# Changing a nanobody against a VbhA antitoxin domain

The target was an antitoxin VbhA domain-containing protein from the Rhizobium/Agrobacterium group: MKPIYLDWSDAEGVSFNLRTSGLWPFEVQEISAAFVSAGYVVHGVSHFVSTTQPNPGGPHTITDALEAIGYKVEHQGEAAEAVARERRRQVFEAVDKIEPFAAIQPTEEVAAIRAKWIAGEISDEEAIASVQAMLDEFDGRKSH

The starting binder was a 112-residue nanobody: EVQLVESGGGLVQAGGSLRLSCVASGITDGLNRMAWYRQPPGNERDWVATIKGDNTLYADSVKGRFTVSRDNAKNTLYLQMNSLEPEDTATYYCWDRDREIWGQGTLVTVSS

Computed backbone of the complex, before any changes:
């Protein structure tokens, strides 16, 4: 399924344009309602503006709203890297609450890996490998 | 072959209620991403409500009055319409977004 493309005009979550090519008008109506649920209002042709400014969490809230109704979204323009960083942060928060991750106290080592991953300093693969290594240590080895 | 059949439309007085049903036949994996649309006489089709899993979303014009729901045991999508107004008069369609199929529609007429 093709993603919904949002072209951000700033890095603070203030405004973006919806790319409407390939969307039916009734799909645009539905998608726009999701933007409204995320705190954005229409401000021109396919242009949406946050009712709260600055809104650095807004791109993440939009992603959640669109995914909740089954759309994938791709953020482009000024906020693209900030959005990717915030999404990685939110994933980590969700994972921290899942057993067995909830049983692992945040160590300086875990916090450092998390911070590097959120900042984009290590790849997703590197972060996954580090988390897997920590899980292997907690699962232990066969013993008597 | 997958088919969607809407029912439950009819004539109702303003302030009244109707419940629309959309029965899906020929499916084995349940309903997922479904929506209701409506086409007022002489106008373009407008989005009404969407349901995916437990998530719902509504057009501003129907919020608080309409409720979309789904019964996967019966492969049926519902639209409960309360506090109906004459501007709700339209042919109502269900839409299976993943399969990209429409029903044939059911007419709702709300008299003043």
């Amino acid at each position: 399924m093709k993603p919904i493309y949002l072209d951000w005009s700033d890095a603070e979550g203030v405004s973006f344009n919806l790319r409407t090519s390939g969307l039916w008008p009734f799909e645009v109506q539905e998608i726009s309602a999701a933007f409204v649920s995320a705190g954005y209002v229409v401000h021109g042709v396919s242009h949406f503006v946050s009712t709260t400014q600055p809104n650095p969490g807004g791109p993440h809230t939009i992603t959640d709203a669109l995914e909740a109704i089954g759309y994938k979204v791709e953020h482009q323009g000024e906020a693209a890297e900030a959005v990717a960083r915030e999404r990685r942060r939110q994933v980590f928060e969700a994972v921290d609450k899942i057993e067995p991750f909830a049983a692992i106290q945040p160590t300086e080592e875990v916090a450092a890996i998390r911070a590097k991953w959120i900042a984009g300093e290590i790849s997703d693969e590197e972060a996954i490998a580090s988390v897997q290594a920590m899980l292997d240590e907690f699962d232990g080895r066969k013993s008597h | 072959e997958v088919q969607l059949v809407e029912s439950g439309g009819g004539l109702v007085q303003a302030g009244g209620s109707l419940r629309l049903s959309c029965v899906a036949s020929g499916i084995t994996d349940g309903l997922n991403r479904m929506a209701w649309y409506r086409q007022p006489p002489g106008n373009e089709r407008d989005w009404v409500a969407t349901i995916k899993g437990d998530n719902t979303l509504y057009a501003d014009s129907v919020k608080g009055r309409f409720t979309v729901s789904r019964d996967n045991a019966k492969n049926t999508l519902y639209l409960q319409m309360n506090s109906l107004e004459p501007e709700d008069t339209a042919t109502y369609y269900c839409w299976d977004r993943d399969r990209e199929i429409w029903g044939q529609g059911t007419l709702v007429t709300v008299s003043s």

The site comprised two helical stretches of the target, Pro25 to Ala34 and Glu67 to Ile69, plus loop residues Gly70 and Tyr71. The binder's framework gathered Tyr37, Trp47 and Trp102 around target Phe26, while its CDR loops reached Glu27, Glu30 and the region around Ile69. Numbering is sequential along each chain and follows no antibody scheme.

All structures, and all judgments of whether a change helped or hurt, were computed rather than measured. Each design was built from and compared with the best so far, the incumbent.

## p.Tyr58Pro and p.Arg97Gln

Once p.Tyr58Pro and p.Arg97Gln were in the sequence, predicted affinity was far lower. Binder Tyr58 had only grazed target Ala33, while Arg97 had formed a salt bridge with target Glu27. The variant could not be placed reliably, so backbone strain from proline and the lost charge were only possible explanations.

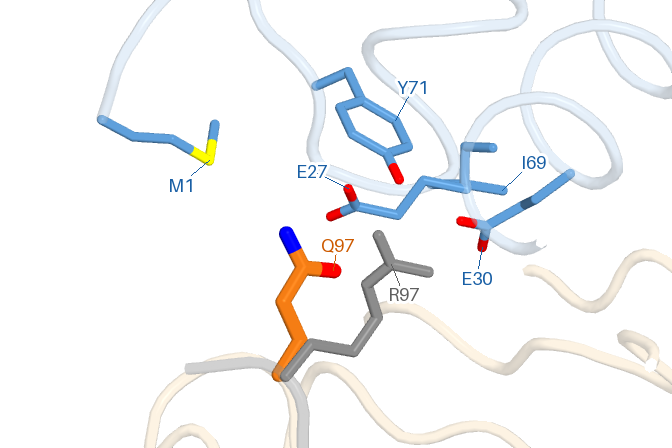
The p.Arg97Gln change laid onto the incumbent's pose, with the old side chain gray, the new one orange and target residues, including Glu27 and Glu30, blue. Each close-up shows one of several predicted models, with close polar atoms joined by dashes; the description keeps to bonds found in a majority of the models.

## p.Thr50His and p.Tyr58Val

Pairing p.Thr50His with p.Tyr58Val was worth a look, because it severely impaired predicted binding. Binder Thr50 had hydrogen-bonded to target Glu30 and rested against Ile69. No dependable pose emerged; histidine may have been too bulky for that space.

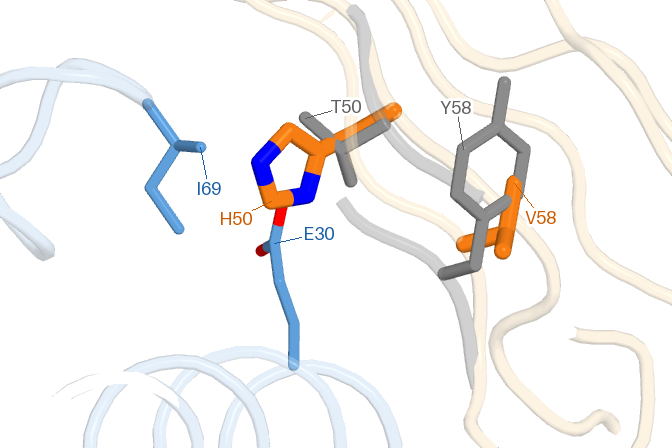
The p.Thr50His and p.Tyr58Val changes on the incumbent's pose, with target Glu30 and Ile69.

## p.Leu57Ala and p.Tyr58Thr

When changed by p.Leu57Ala and p.Tyr58Thr, the binder was expected to bind much less strongly. Its Leu57 had covered a hydrophobic patch of target Ala33, Ala34 and Ile69. Alanine would probably leave much of that uncovered, though the new pose was too uncertain to tell.

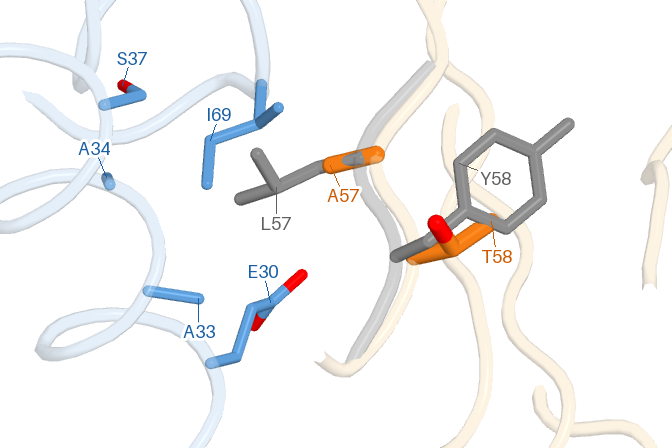
The p.Leu57Ala and p.Tyr58Thr changes on the incumbent's pose, with target Ala33, Ala34 and Ile69.

## p.Leu57Lys and p.Tyr58Phe

For the p.Leu57Lys and p.Tyr58Phe variant, computed affinity declined steeply, leaving no trustworthy pose. Phenylalanine removed only a hydroxyl, so a charged lysine on the target's hydrophobic patch was the likelier culprit, although neither change was tested alone.

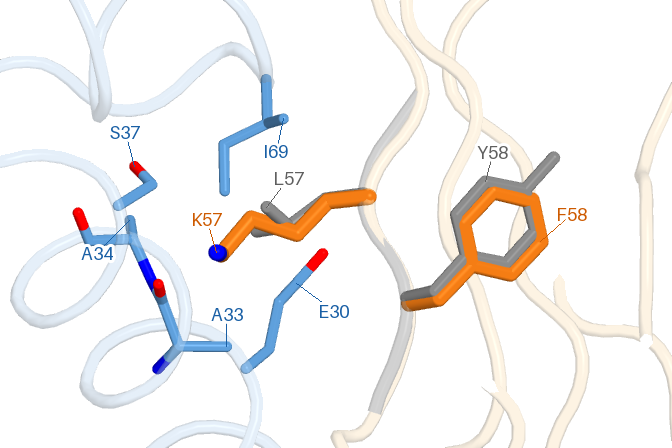
The p.Leu57Lys and p.Tyr58Phe changes on the incumbent's pose, with target Ala33, Ala34 and Ile69.

## p.Lys52Leu and p.Gly53Asp

With p.Lys52Leu and p.Gly53Asp in place, predicted affinity was much lower. Binder Lys52 had lain against target Ile69 and Gly70, while binder Gly53 had no lasting contact. The new contacts were unresolved, but replacing a flexible glycine might have distorted CDR2.

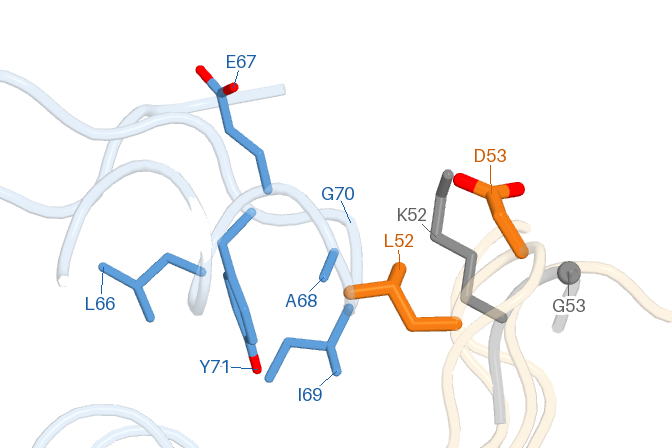
The p.Lys52Leu and p.Gly53Asp changes on the incumbent's pose, with target Leu66 through Tyr71.

## p.Arg33Lys and p.Arg97Val

The combination of p.Arg33Lys and p.Arg97Val impaired modelled binding. Binder Arg33 had hydrogen-bonded to the backbone of target Gly70, and Arg97 had paired with Glu27. Lysine has a shorter reach and valine cannot form a salt bridge, but without a reliable pose the cause stayed open.

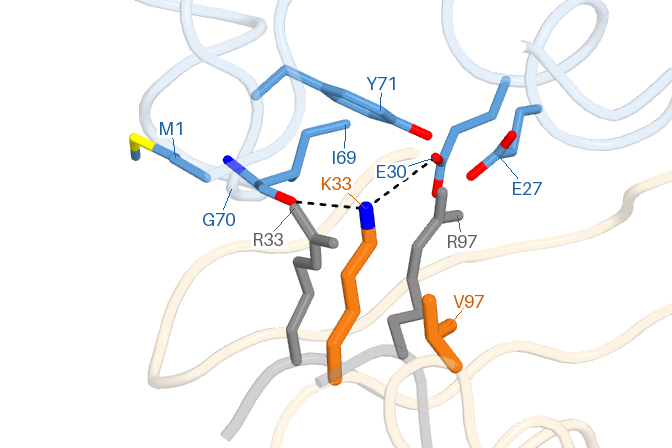
The p.Arg33Lys and p.Arg97Val changes, with target Glu27, Glu30 and Gly70.

## p.Arg33Lys and p.Thr50Ile

Given p.Arg33Lys and p.Thr50Ile, the binder was predicted to hold the target far less strongly. Isoleucine lacks the hydroxyl that binder Thr50 had offered target Glu30. That loss plausibly mattered, though the pose was uncertain and position 33 had changed too.

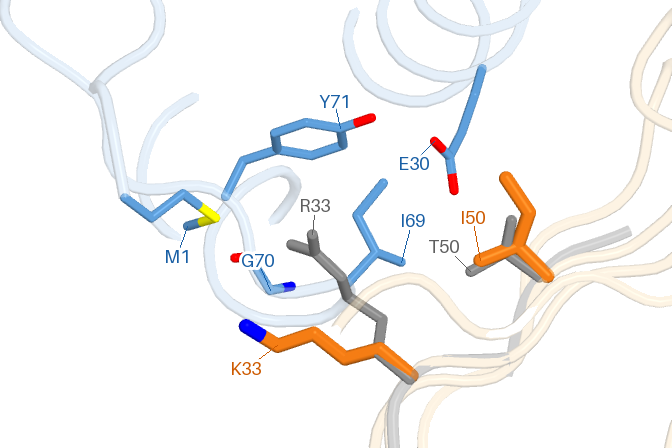
The p.Arg33Lys and p.Thr50Ile changes on the incumbent's pose, with target Glu30, Ile69 and Gly70.

## p.Asn32Asp and p.Lys52Val

For the p.Asn32Asp and p.Lys52Val variant, predicted affinity held roughly steady. Binder position 32 made no consistent contact before or after. Val52 kept lysine's packing against target Ile69 but not Gly70, and binder Arg97 lost its bridge to Glu27. The lost contacts appeared dispensable here. The starting design remained the incumbent.

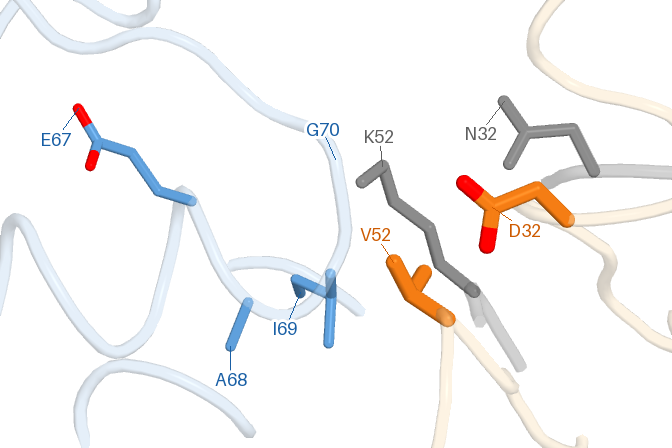
The p.Asn32Asp and p.Lys52Val changes, with target Glu67 through Gly70.

## p.Leu57Ile and p.Arg97Met

Once p.Leu57Ile and p.Arg97Met were introduced, computed affinity was far lower. Isoleucine branches closer to the backbone than leucine and may have fitted target Ala33, Ala34 and Ile69 poorly, while methionine offered Glu27 no charge. No credible pose was available to test either idea.

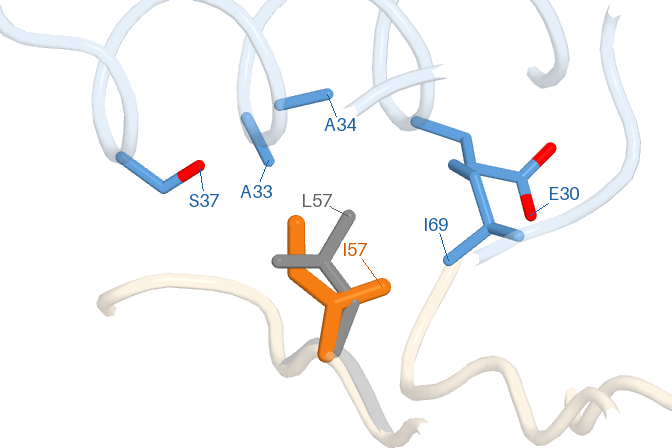
The p.Leu57Ile change on the incumbent's pose, with target Ala33, Ala34 and Ile69.

## p.Lys52Asn

The p.Lys52Asn change deserved a look, because it improved predicted binding. Binder Asn52 still touched target Ile69 and traded packing against Gly70 for a hydrogen bond to the Ala68 backbone. A short amide seemed well suited to this helix end, even though binder Arg97 let go of target Glu27. This design became the incumbent.

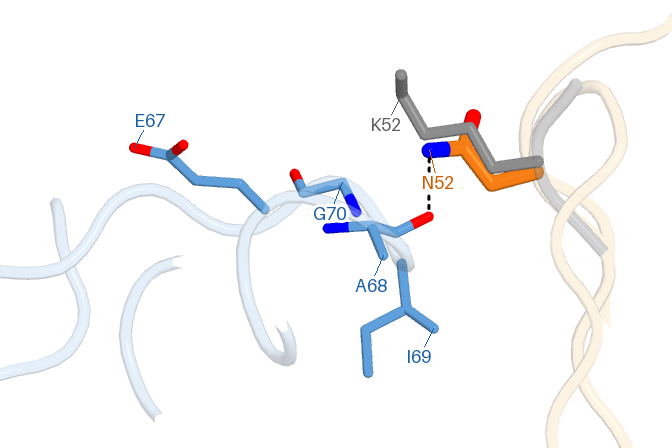
The p.Lys52Asn change, with target Ala68, Ile69 and Gly70.

## p.Asn52Arg

When changed by p.Asn52Arg, the binder was expected to bind far less strongly. The amide that had bonded to target Ala68 gave way to a long, charged side chain. Its broad tip may have crowded the helix end, although its placement was unresolved.

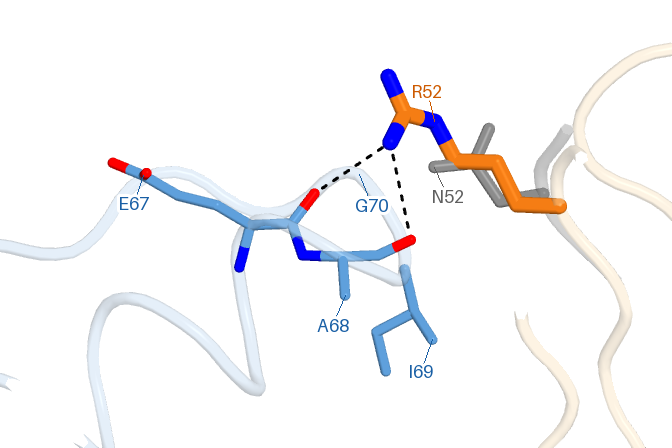
The p.Asn52Arg change, with target Glu67 through Gly70.

## p.Thr50Leu and p.Arg97Ile

For the p.Thr50Leu and p.Arg97Ile variant, modelled affinity fell sharply. In the incumbent, binder Thr50 and Arg97 both engaged target Glu30, and the arginine also hydrogen-bonded to target Tyr71 and the Ile69 backbone. The new pose was unreliable, but two hydrocarbon side chains presumably could not sustain that polar network.

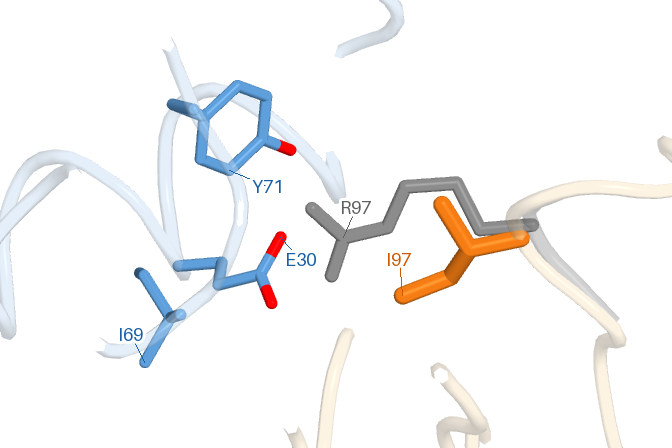
The p.Arg97Ile change on the incumbent's pose, with target Glu30, Ile69 and Tyr71.

## p.Asp29Phe and p.Arg33Lys

With p.Asp29Phe and p.Arg33Lys in CDR1, predicted affinity was higher. Binder Arg33 had touched target Met1 and bonded to the Gly70 backbone. Lys33 instead formed a salt bridge with target Glu30 and hydrogen bonds to Tyr71 and the Ile69 backbone. Binder Arg97 gave up its hydrogen bond to Tyr71 and regained its bridge to Glu27.

Lysine's compact charged tip seemed to suit this cluster of oxygen atoms, suggesting that its earlier setbacks came from the accompanying changes or the absence of Asn52. Binder position 29 made no steady contact either way, but an indirect contribution could not be excluded. Both changes were carried forward.

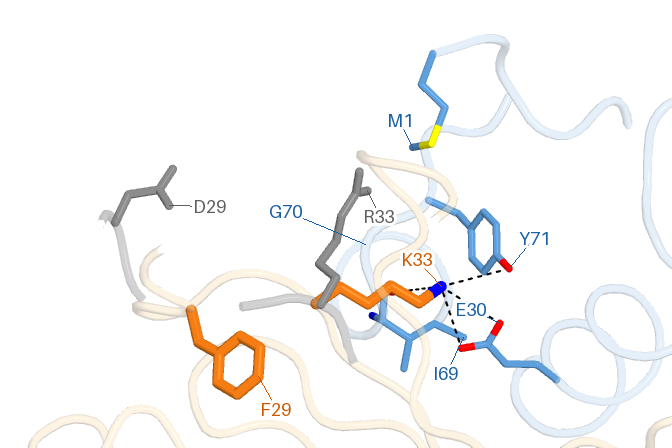
The p.Asp29Phe and p.Arg33Lys changes, with target Glu30, Ile69, Gly70 and Tyr71.

## p.Arg97Gly

The p.Arg97Gly change was worth a look, because it hardly moved predicted binding. Binder Arg97 had bridged to target Glu27 and leaned on Met1 and Tyr71, and glycine kept none of this. Binder Lys33 also lost its bond to Tyr71, and Trp95 its contact with target Phe26. The contacts did not explain why this cost so little. The incumbent kept Arg97.

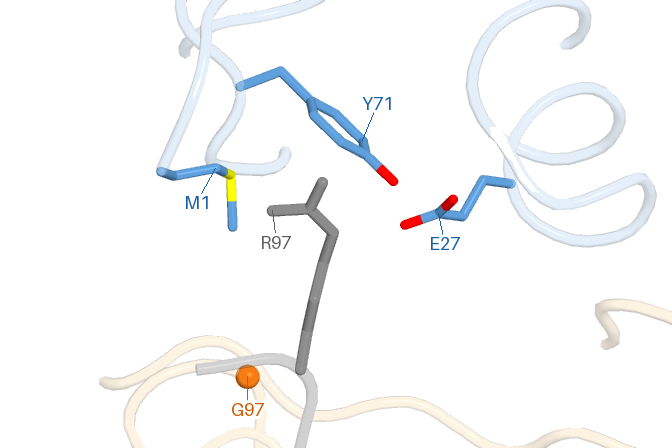
The p.Arg97Gly change, with target Met1, Glu27 and Tyr71.

## p.Trp95Pro and p.Arg99Lys

Given p.Trp95Pro and p.Arg99Lys in CDR3, the binder was predicted to bind more strongly. Its Trp95 had rested against target Phe26 and Glu27, whereas Pro95 made no lasting contact. Lys99, unlike the arginine it replaced, lay against Glu27 and formed a salt bridge with it. Binder Arg45 joined the framework residues around Phe26, while Arg97 left target Tyr71.

Proline may have reshaped the loop so that lysine could reach the acid, but neither change was tested alone. This design became the incumbent.

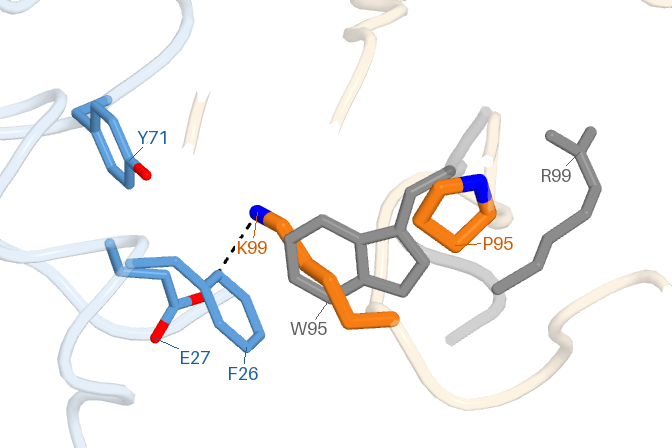
The p.Trp95Pro and p.Arg99Lys changes, with the old binder laid onto the new pose beside target Phe26, Glu27 and Tyr71.

## p.Asn52Tyr and p.Leu57Phe

For the p.Asn52Tyr and p.Leu57Phe variant, computed affinity dropped steeply. Binder Asn52 and Leu57 had both touched target Ile69, with the asparagine also bonding to Ala68. Two aromatic rings probably overfilled that space, though the variant could not be positioned with confidence. The incumbent stood.

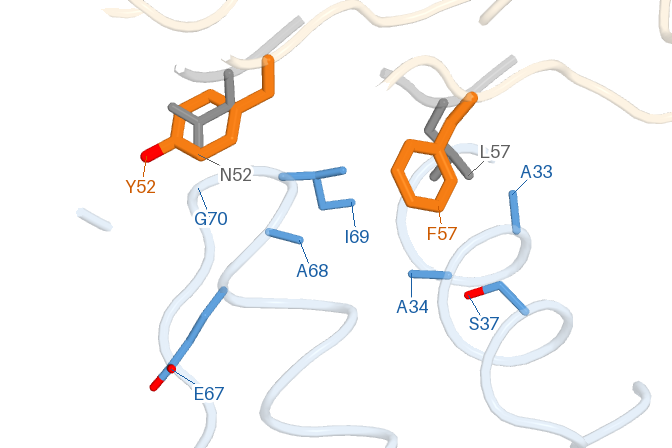
The p.Asn52Tyr and p.Leu57Phe changes, with target Ala33, Ala34, Ala68 and Ile69.

## What this target wants from a binder

The best design carried p.Asp29Phe, p.Arg33Lys, p.Lys52Asn, p.Trp95Pro and p.Arg99Lys. It was predicted to bind far better than the start, through a confidently modelled interface.

Its sequence was: EVQLVESGGGLVQAGGSLRLSCVASGITFGLNKMAWYRQPPGNERDWVATINGDNTLYADSVKGRFTVSRDNAKNTLYLQMNSLEPEDTATYYCPDRDKEIWGQGTLVTVSS

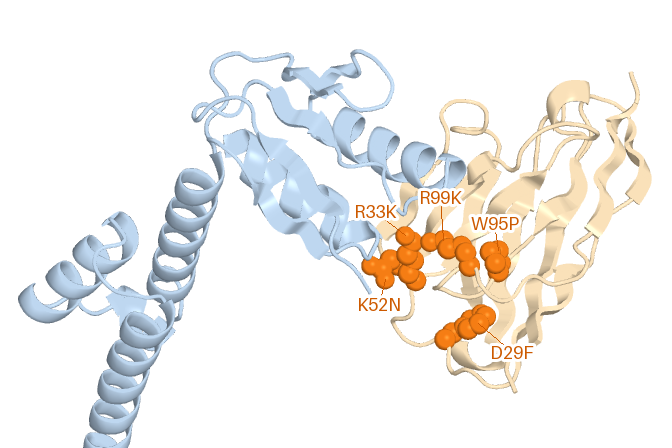
The final complex, with the target pale blue, the binder pale orange and side chains that differ from the start as orange spheres.

The predictions favored lysines facing the target's acids: Lys33 for Glu30 and Lys99 for Glu27, each introduced alongside a second change. In CDR2 they favored a small hydroxyl at position 50 for target Glu30, a short amide at 52 for the Ala68 backbone, and leucine at 57 over Ala33, Ala34 and Ile69.

Other parts of the interface were never varied. Binder Tyr37, Arg45, Trp47 and Trp102 surrounded target Phe26, Asp46 and Trp47 hydrogen-bonded to target Gln29, and Asn55 bonded to target Ala68. Binder Arg97, despite its many contacts, appeared dispensable when changed alone.

The clearest thing to avoid was arginine at binder position 52. Every design that altered Thr50, Gly53, Leu57 or Tyr58 also fared far worse, although always with another change present. Overall, the predictions favored keeping CDR2 compact, its leucine on the hydrophobic patch, and positive charge within reach of the two glutamates.